# Mutations in a nanobody against a Brevundimonas PEGA domain-containing protein

The target was a PEGA domain-containing protein from Brevundimonas.

Target sequence: MIVVYDQQGRIQYTVDDPYPPELEETYSALEAEQADFNYHDEPQADVIGCYVDMVGRVVTPRPEMDVAVTGATLSNLPAGATVAVDSVFVVEDAPLAVTLEAVDAGAYSVRVSKWPYLDFETTMELTP

Starting nanobody sequence: QVQLAESGGGLVQAGGSLRLSCAASGRDSNIDQHGWFRQAPGKERDFVAGINPILRIKYYADSVKGRFTITRDNYKNTLYLQMDSLKPEDTAVYYCKGGEQYSGGGEDYDVWGQGTLVTVSS

The two are predicted to dock like this:
Amino acid sequence: MIVVYDQQGRIQYTVDDPYPPELEETYSALEAEQADFNYHDEPQADVIGCYVDMVGRVVTPRPEMDVAVTGATLSNLPAGATVAVDSVFVVEDAPLAVTLEAVDAGAYSVRVSKWPYLDFETTMELTP
Amino acid sequence: QVQLAESGGGLVQAGGSLRLSCAASGRDSNIDQHGWFRQAPGKERDFVAGINPILRIKYYADSVKGRFTITRDNYKNTLYLQMDSLKPEDTAVYYCKGGEQYSGGGEDYDVWGQGTLVTVSS
């Protein structure tokens, strides 16, 4: 298959075998003209949950975060992560640990995002 | 043209307190100030505290938890950082961050203040 990806290694789409032989000629021209268009032939069929490591241009599984949750504190965050509460982004460029407080006590859905990691998701009980 | 202006920095002894203020100025005061950051000499800018007034969520870097309190006065359009039990490692230039309020939600454009220096002596 062919994998097509951007400058950050985000896979945009794939082209399954068999494909027209002239397609590689077209894609080579696009790659030369557009910085955000990259491709290569990938022998593995299953690239779900993957990204392209731009150092070596290698299809690589997206890593899992090792986030720890202790009470209202998220720790071991990837540097520069985004933390979202109830699908609203509340922290950008997160430090290694963040403590959350809520004026309205209750359960909140929390998601941590950092490319190329898979998202970390949890439910946290927050208080004032 | 709108600018964020931090104030309240200065020299303080360890264990002391300061209150930082961040006000929007200019013809358009639609900036939603929501965060404090700091930068020590030779270091990258670090997150300190943030607030989401819609969700009523506050969030703090672990290093300031229990010592710093973020608040926002929506009538004065001013963001505050109350800093208690200050330590020498809190010495930094403190920056206020906001987003320009634009249709569609989320931050379309980041706005930063020019910073206020906090020096904590031992």

All structures and changes in binding were computed, not measured.

## 1. L55→I/R56→F

The starting nanobody could not be placed reliably on the target, so its CDR2 residues L55 and R56 had no assignable contacts. L55→I/R56→F read as a large gain in predicted affinity, and this mutant became the parent. I55 lay against target V85 and V88, while F56 touched target V103 and formed a backbone hydrogen bond with it. A better fit to these valines may have helped, although neither mutation was tested alone.

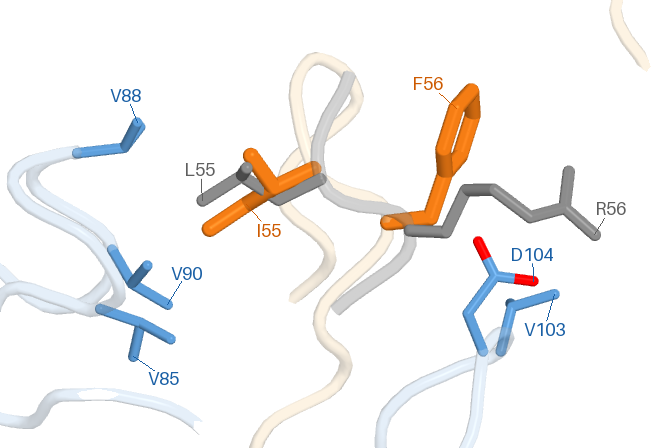
L55→I/R56→F near target V85, V88 and V103, with old side chains gray, new ones orange and target residues blue. Only one of the repeated predictions is pictured each time, with dashes for its possible hydrogen bonds; the description keeps to bonds found in a majority of the models.

## 2. I55→T/K58→Y

In the parent, I55 touched target V85 and V88, and K58 paired with the backbone of target E101. When I55→T/K58→Y was introduced, the predicted complex was far weaker, and the parent was kept. No reliable binding mode remained. Polar threonine may have suited the valines poorly, but the tyrosine could also have been responsible.

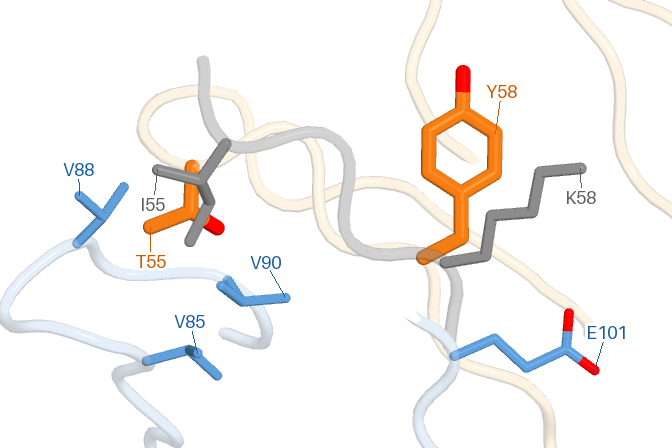
I55→T/K58→Y laid onto the parent's pose, near target V85, V88 and E101.

## 3. I57→F/K58→Y

Here K58→Y accompanied replacement of binder I57, which sat among target V85, V90, A102 and Y108. The computed verdict for binding was severe impairment, and both mutations were dropped. The mutant had no dependable placement, so contacts could not show whether one aromatic ring or both interfered.

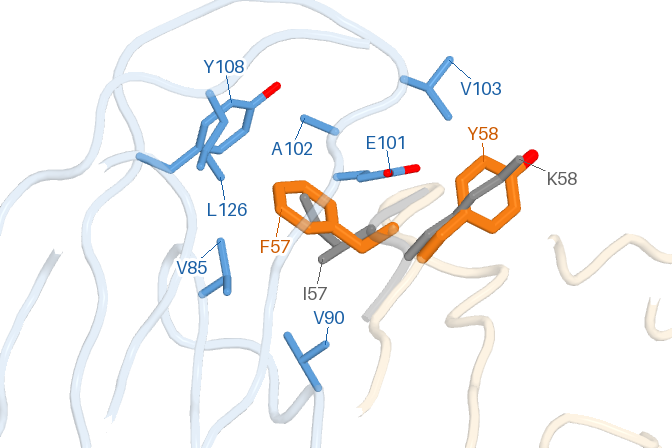
I57→F/K58→Y near target V85, E101, A102 and Y108.

## 4. Y59→M

Binder Y59 hydrogen-bonded to the backbone of target V90 and touched V90, V91 and V98. The prediction for Y59→M was a probable gain in affinity, and the mutation was carried forward. M59 nestled among target V83, F89, V91, V98 and L100. Binder N52 moved its hydrogen bond from the target backbone at F89 to V88, and binder F47 gained contact with target V91. Flexible, nonpolar methionine probably fitted this hydrophobic cluster better than a rigid ring.

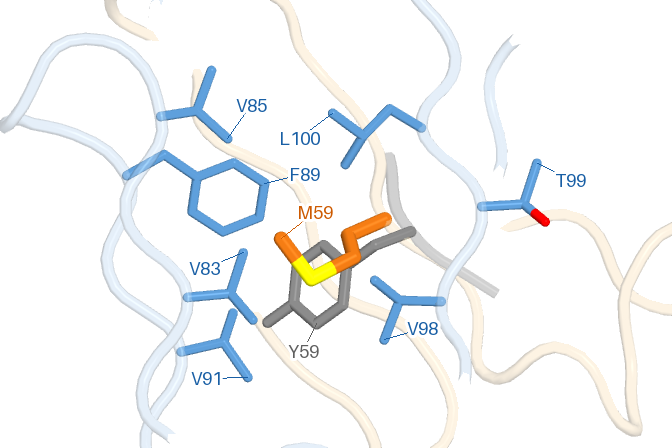
Y59→M among target V83, F89, V91, V98 and L100.

## 5. I57→L/M59→Y

Binder I57 now touched target F89, A102 and Y108, while M59 occupied the hydrophobic cluster. With I57→L/M59→Y, the modelled complex was much weaker, and the parent stood. No trustworthy pose emerged. Since this sequence differed from mutant 1 only by L57, leucine appeared poorly tolerated alongside Y59.

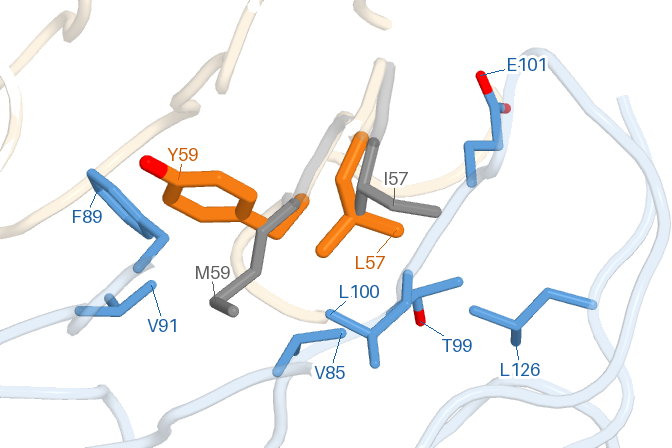
I57→L/M59→Y near target V85, F89, V91 and L100.

## 6. N52→R/I57→L

This mutant combined I57→L with arginine in place of binder N52, which bonded to the backbone of target V88 and touched F89. The verdict for predicted binding was essentially no change, and neither mutation was adopted. R52 preserved both interactions, while L57 kept the isoleucine's partners and added target V85. Leucine thus seemed acceptable with M59 and R52 present.

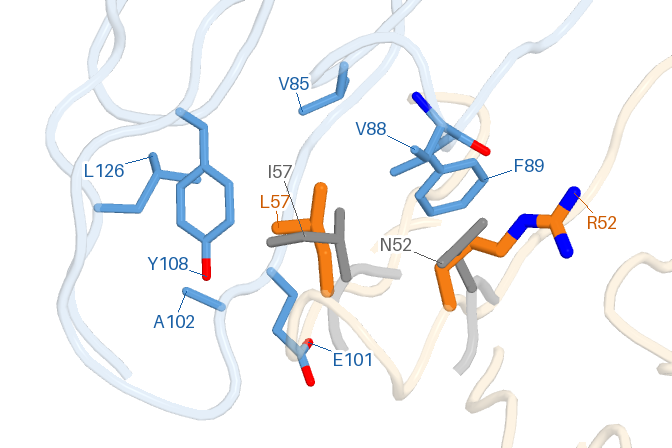
N52→R/I57→L near target V85, V88, F89 and Y108.

## 7. I51→P/F56→Y

Binder I51 only grazed target F89, whereas F56 lay against target V103 and paired with its backbone. I51→P/F56→Y read as a large loss in predicted affinity and was discarded. The nanobody could no longer be positioned with confidence. Proline, which lacks an amide hydrogen, may have distorted the strand entering CDR2, though its effect was not isolated.

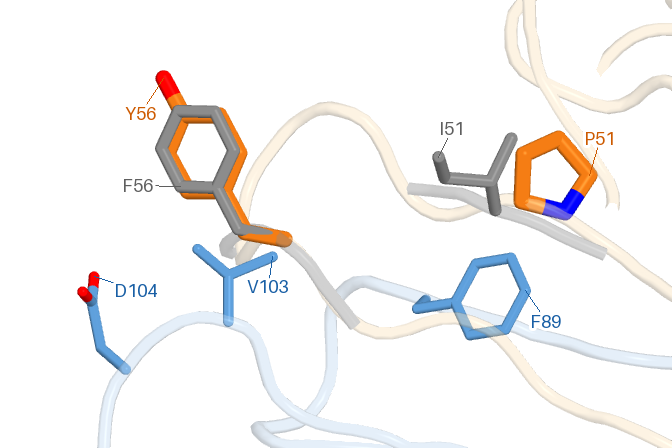
I51→P/F56→Y near target F89, V103 and D104.

## 8. N52→H/I55→Y

Binder N52 engaged target V88 and F89, and I55 covered target V85 and V88. When N52→H/I55→Y was introduced, the complex was predicted to be about as tight as before, so the parent remained. H52 touched F89 without the hydrogen bond to V88, and Y55 retained V88 while binder I57 picked up V85. The hydrogen bond therefore appeared dispensable in this combination.

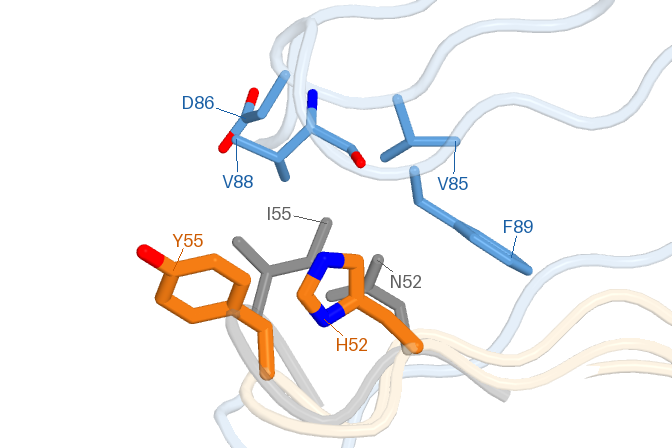
N52→H/I55→Y near target V85, D86, V88 and F89.

## 9. I51→L/I57→G

Of these two binder isoleucines, I51 scarcely reached the target, while I57 pressed against its F89, A102 and Y108. The computed verdict was a large impairment of binding, and the mutant was set aside. L51 remained peripheral, and G57 only brushed target F89, E101 and V103. Lost hydrophobic packing and a more flexible backbone at position 57 were plausible causes.

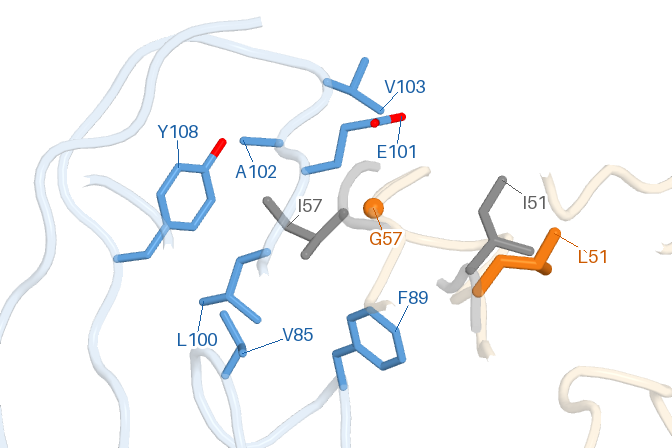
I51→L/I57→G near target F89, A102 and Y108.

## 10. K58→G

Binder K58 rested against target E101 and paired with its backbone. K58→G read as a probable loss in computed affinity and was not retained. G58 kept the backbone bond but lost the packing, and a new hydrogen bond from binder Y60 to E101 evidently did not compensate. Glycine may have destabilized the paired strand.

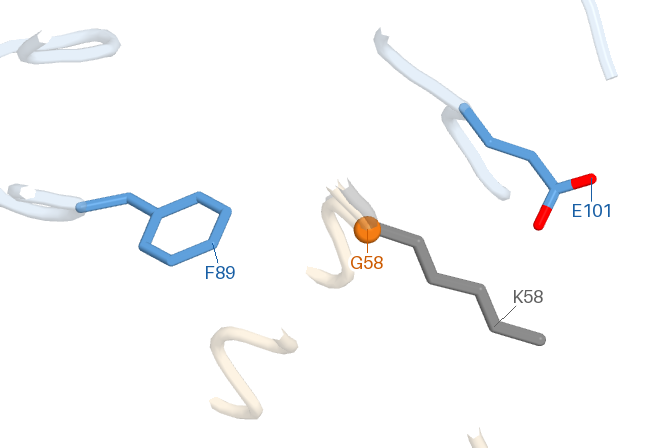
K58→G near target F89 and E101.

## 11. G50→H/I55→L

Binder G50 made marginal contact with target F89, and I55 lay on target V85 and V88. Once G50→H/I55→L was introduced, the predicted complex was far weaker, leaving the parent in place. H50 reached target V91, and L55 kept only V88. Binder N52 and D62 lost their hydrogen bonds to target V88 and A97, respectively, and binder A61 left target P95. Added bulk at position 50 may have pushed the surfaces apart, although L55 could have contributed.

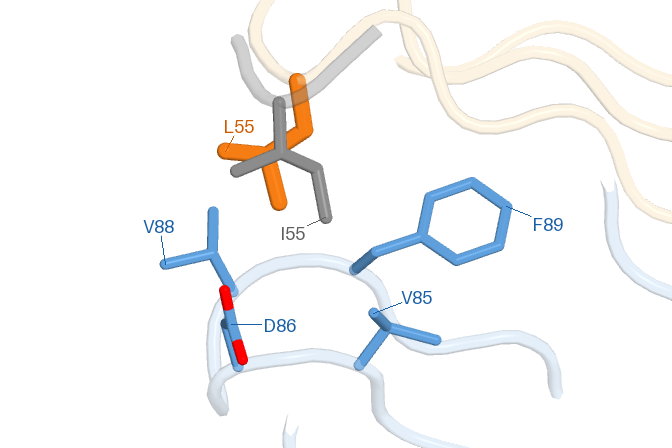
I55→L near target V85, D86, V88 and F89.

## 12. F56→Y/I57→S

In the parent, F56 contacted target V103, and I57 contacted target F89, A102 and Y108. For F56→Y/I57→S, the verdict was severely impaired predicted binding, and the pair was rejected. No credible binding mode was found. As in mutant 9, a small residue at position 57 may have left hydrophobic surface uncovered, but a cost from Y56 could not be excluded.

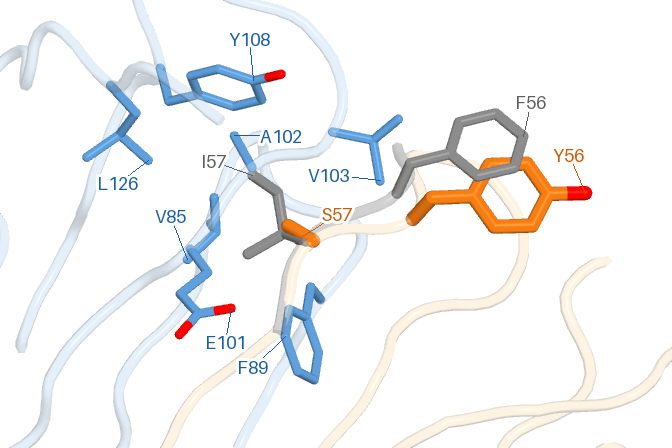
F56→Y/I57→S near target F89, A102, V103 and Y108.

## 13. F56→R/K58→I

Binder F56 and K58 touched target V103 and E101, respectively, each with a backbone hydrogen bond. The reading for F56→R/K58→I was a probable gain in modelled affinity, and this mutant became the parent. Both backbone bonds persisted. R56, the starting residue restored, formed a salt bridge with target D104, and binder D62 gained a hydrogen bond to target T99. Charge pairing and isoleucine's preference for β-strands could each have helped.

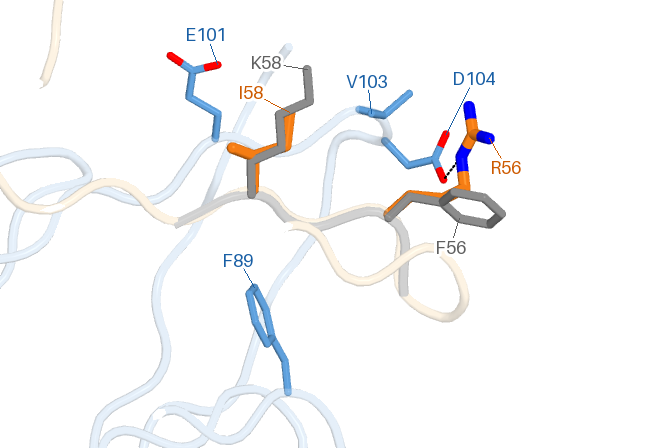
F56→R/K58→I near target E101, V103 and D104.

## 14. P53→L/M59→Y

Binder P53 had no persistent target contact, whereas M59 sat among target V83, F89, V91, V98 and L100. When P53→L/M59→Y was introduced, the predicted complex was weaker, and the parent was retained. L53 likewise found no stable partner. Y59 bonded to the backbone of target V90 but packed only against V90 and V91. This resembled a reversal of mutant 4, though removing the proline may also have mattered.

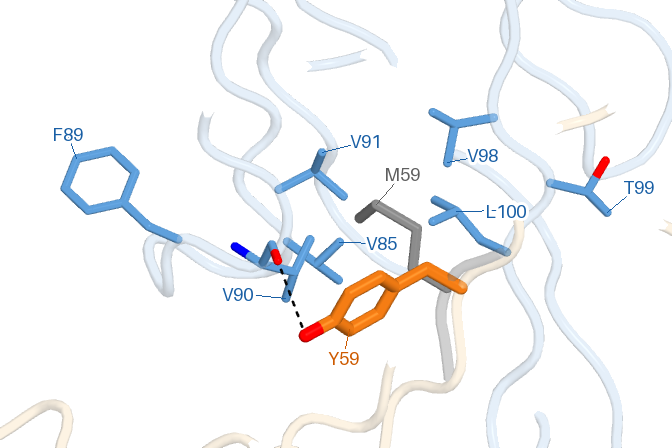
M59→Y near target F89, V90, V91 and V98.

## 15. I57→L/M59→Y

The mutations of mutant 5 recurred in the newer parent, where I57 and M59 both touched target F89 and nearby hydrophobic residues. The computed verdict for binding was a large impairment, and neither was kept. L57 contacted target V85, A102 and Y108, while Y59 contacted target V90 and V91. Binder positions 52, 57 and 59 all lost their packing against F89, which may explain the decline.

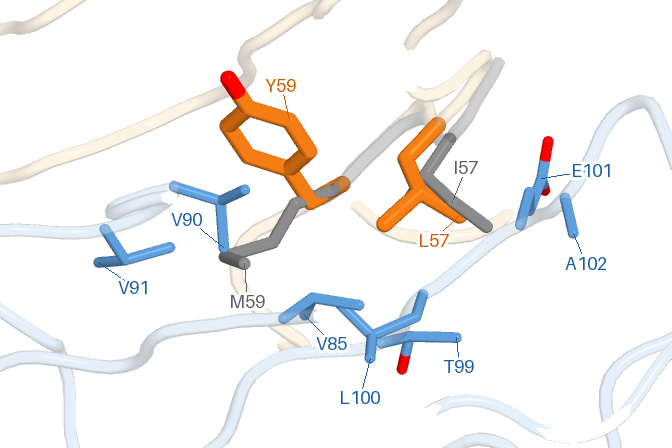
I57→L/M59→Y near target V85, V90, V91 and A102.

## 16. R56→L/I57→F

Binder R56 held the salt bridge to target D104, and I57 touched target F89, A102 and Y108. R56→L/I57→F read as a large loss in predicted affinity and was not adopted. L56 retained the interactions with target V103 but lost D104. F57 added target V85, L100, E101 and L126. These extra contacts may have reflected crowding, or simply failed to offset the missing salt bridge.

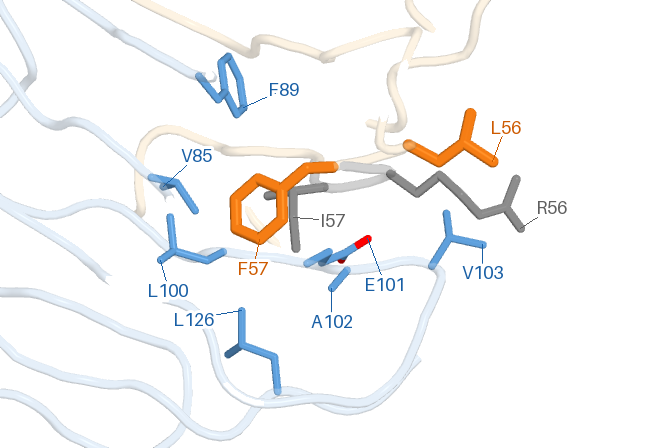
R56→L/I57→F near target F89, L100, V103 and L126.

## Final design and target preferences

Mutant 13 was the best design, with far better predicted binding than the start. Its net mutations were L55→I/K58→I/Y59→M.

Final sequence: QVQLAESGGGLVQAGGSLRLSCAASGRDSNIDQHGWFRQAPGKERDFVAGINPIIRIIMYADSVKGRFTITRDNYKNTLYLQMDSLKPEDTAVYYCKGGEQYSGGGEDYDVWGQGTLVTVSS

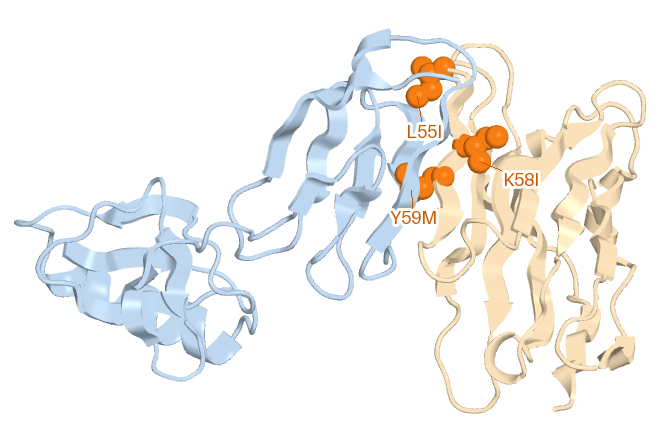
The final complex, with the target pale blue, the binder pale orange and side chains differing from the start as orange spheres.

The predictions favored a binder that paired with the target as an added strand, with backbone hydrogen bonds from binder R56, I58, Y60 and D62 to target V103, E101, T99 and A97, respectively. Binder framework residues F47, A61 and K65 supplied further packing.

The preferred side chains were mostly aliphatic: methionine at binder position 59 for the cluster around target F89 and V91, isoleucine at 57 against target F89, A102 and Y108, and isoleucine at 55 over target V85 and V88. Arginine at 56, facing target D104, was favored together with isoleucine at 58. Position 52 appeared more permissive, accepting arginine alongside L57 and histidine alongside Y55.

The predictions argued directly against glycine at 58 and tyrosine at 59. Glycine, serine or phenylalanine at 57, histidine at 50, proline at 51, threonine at 55 and tyrosine at 56 or 58 also seemed best avoided, although each was seen only alongside a second mutation.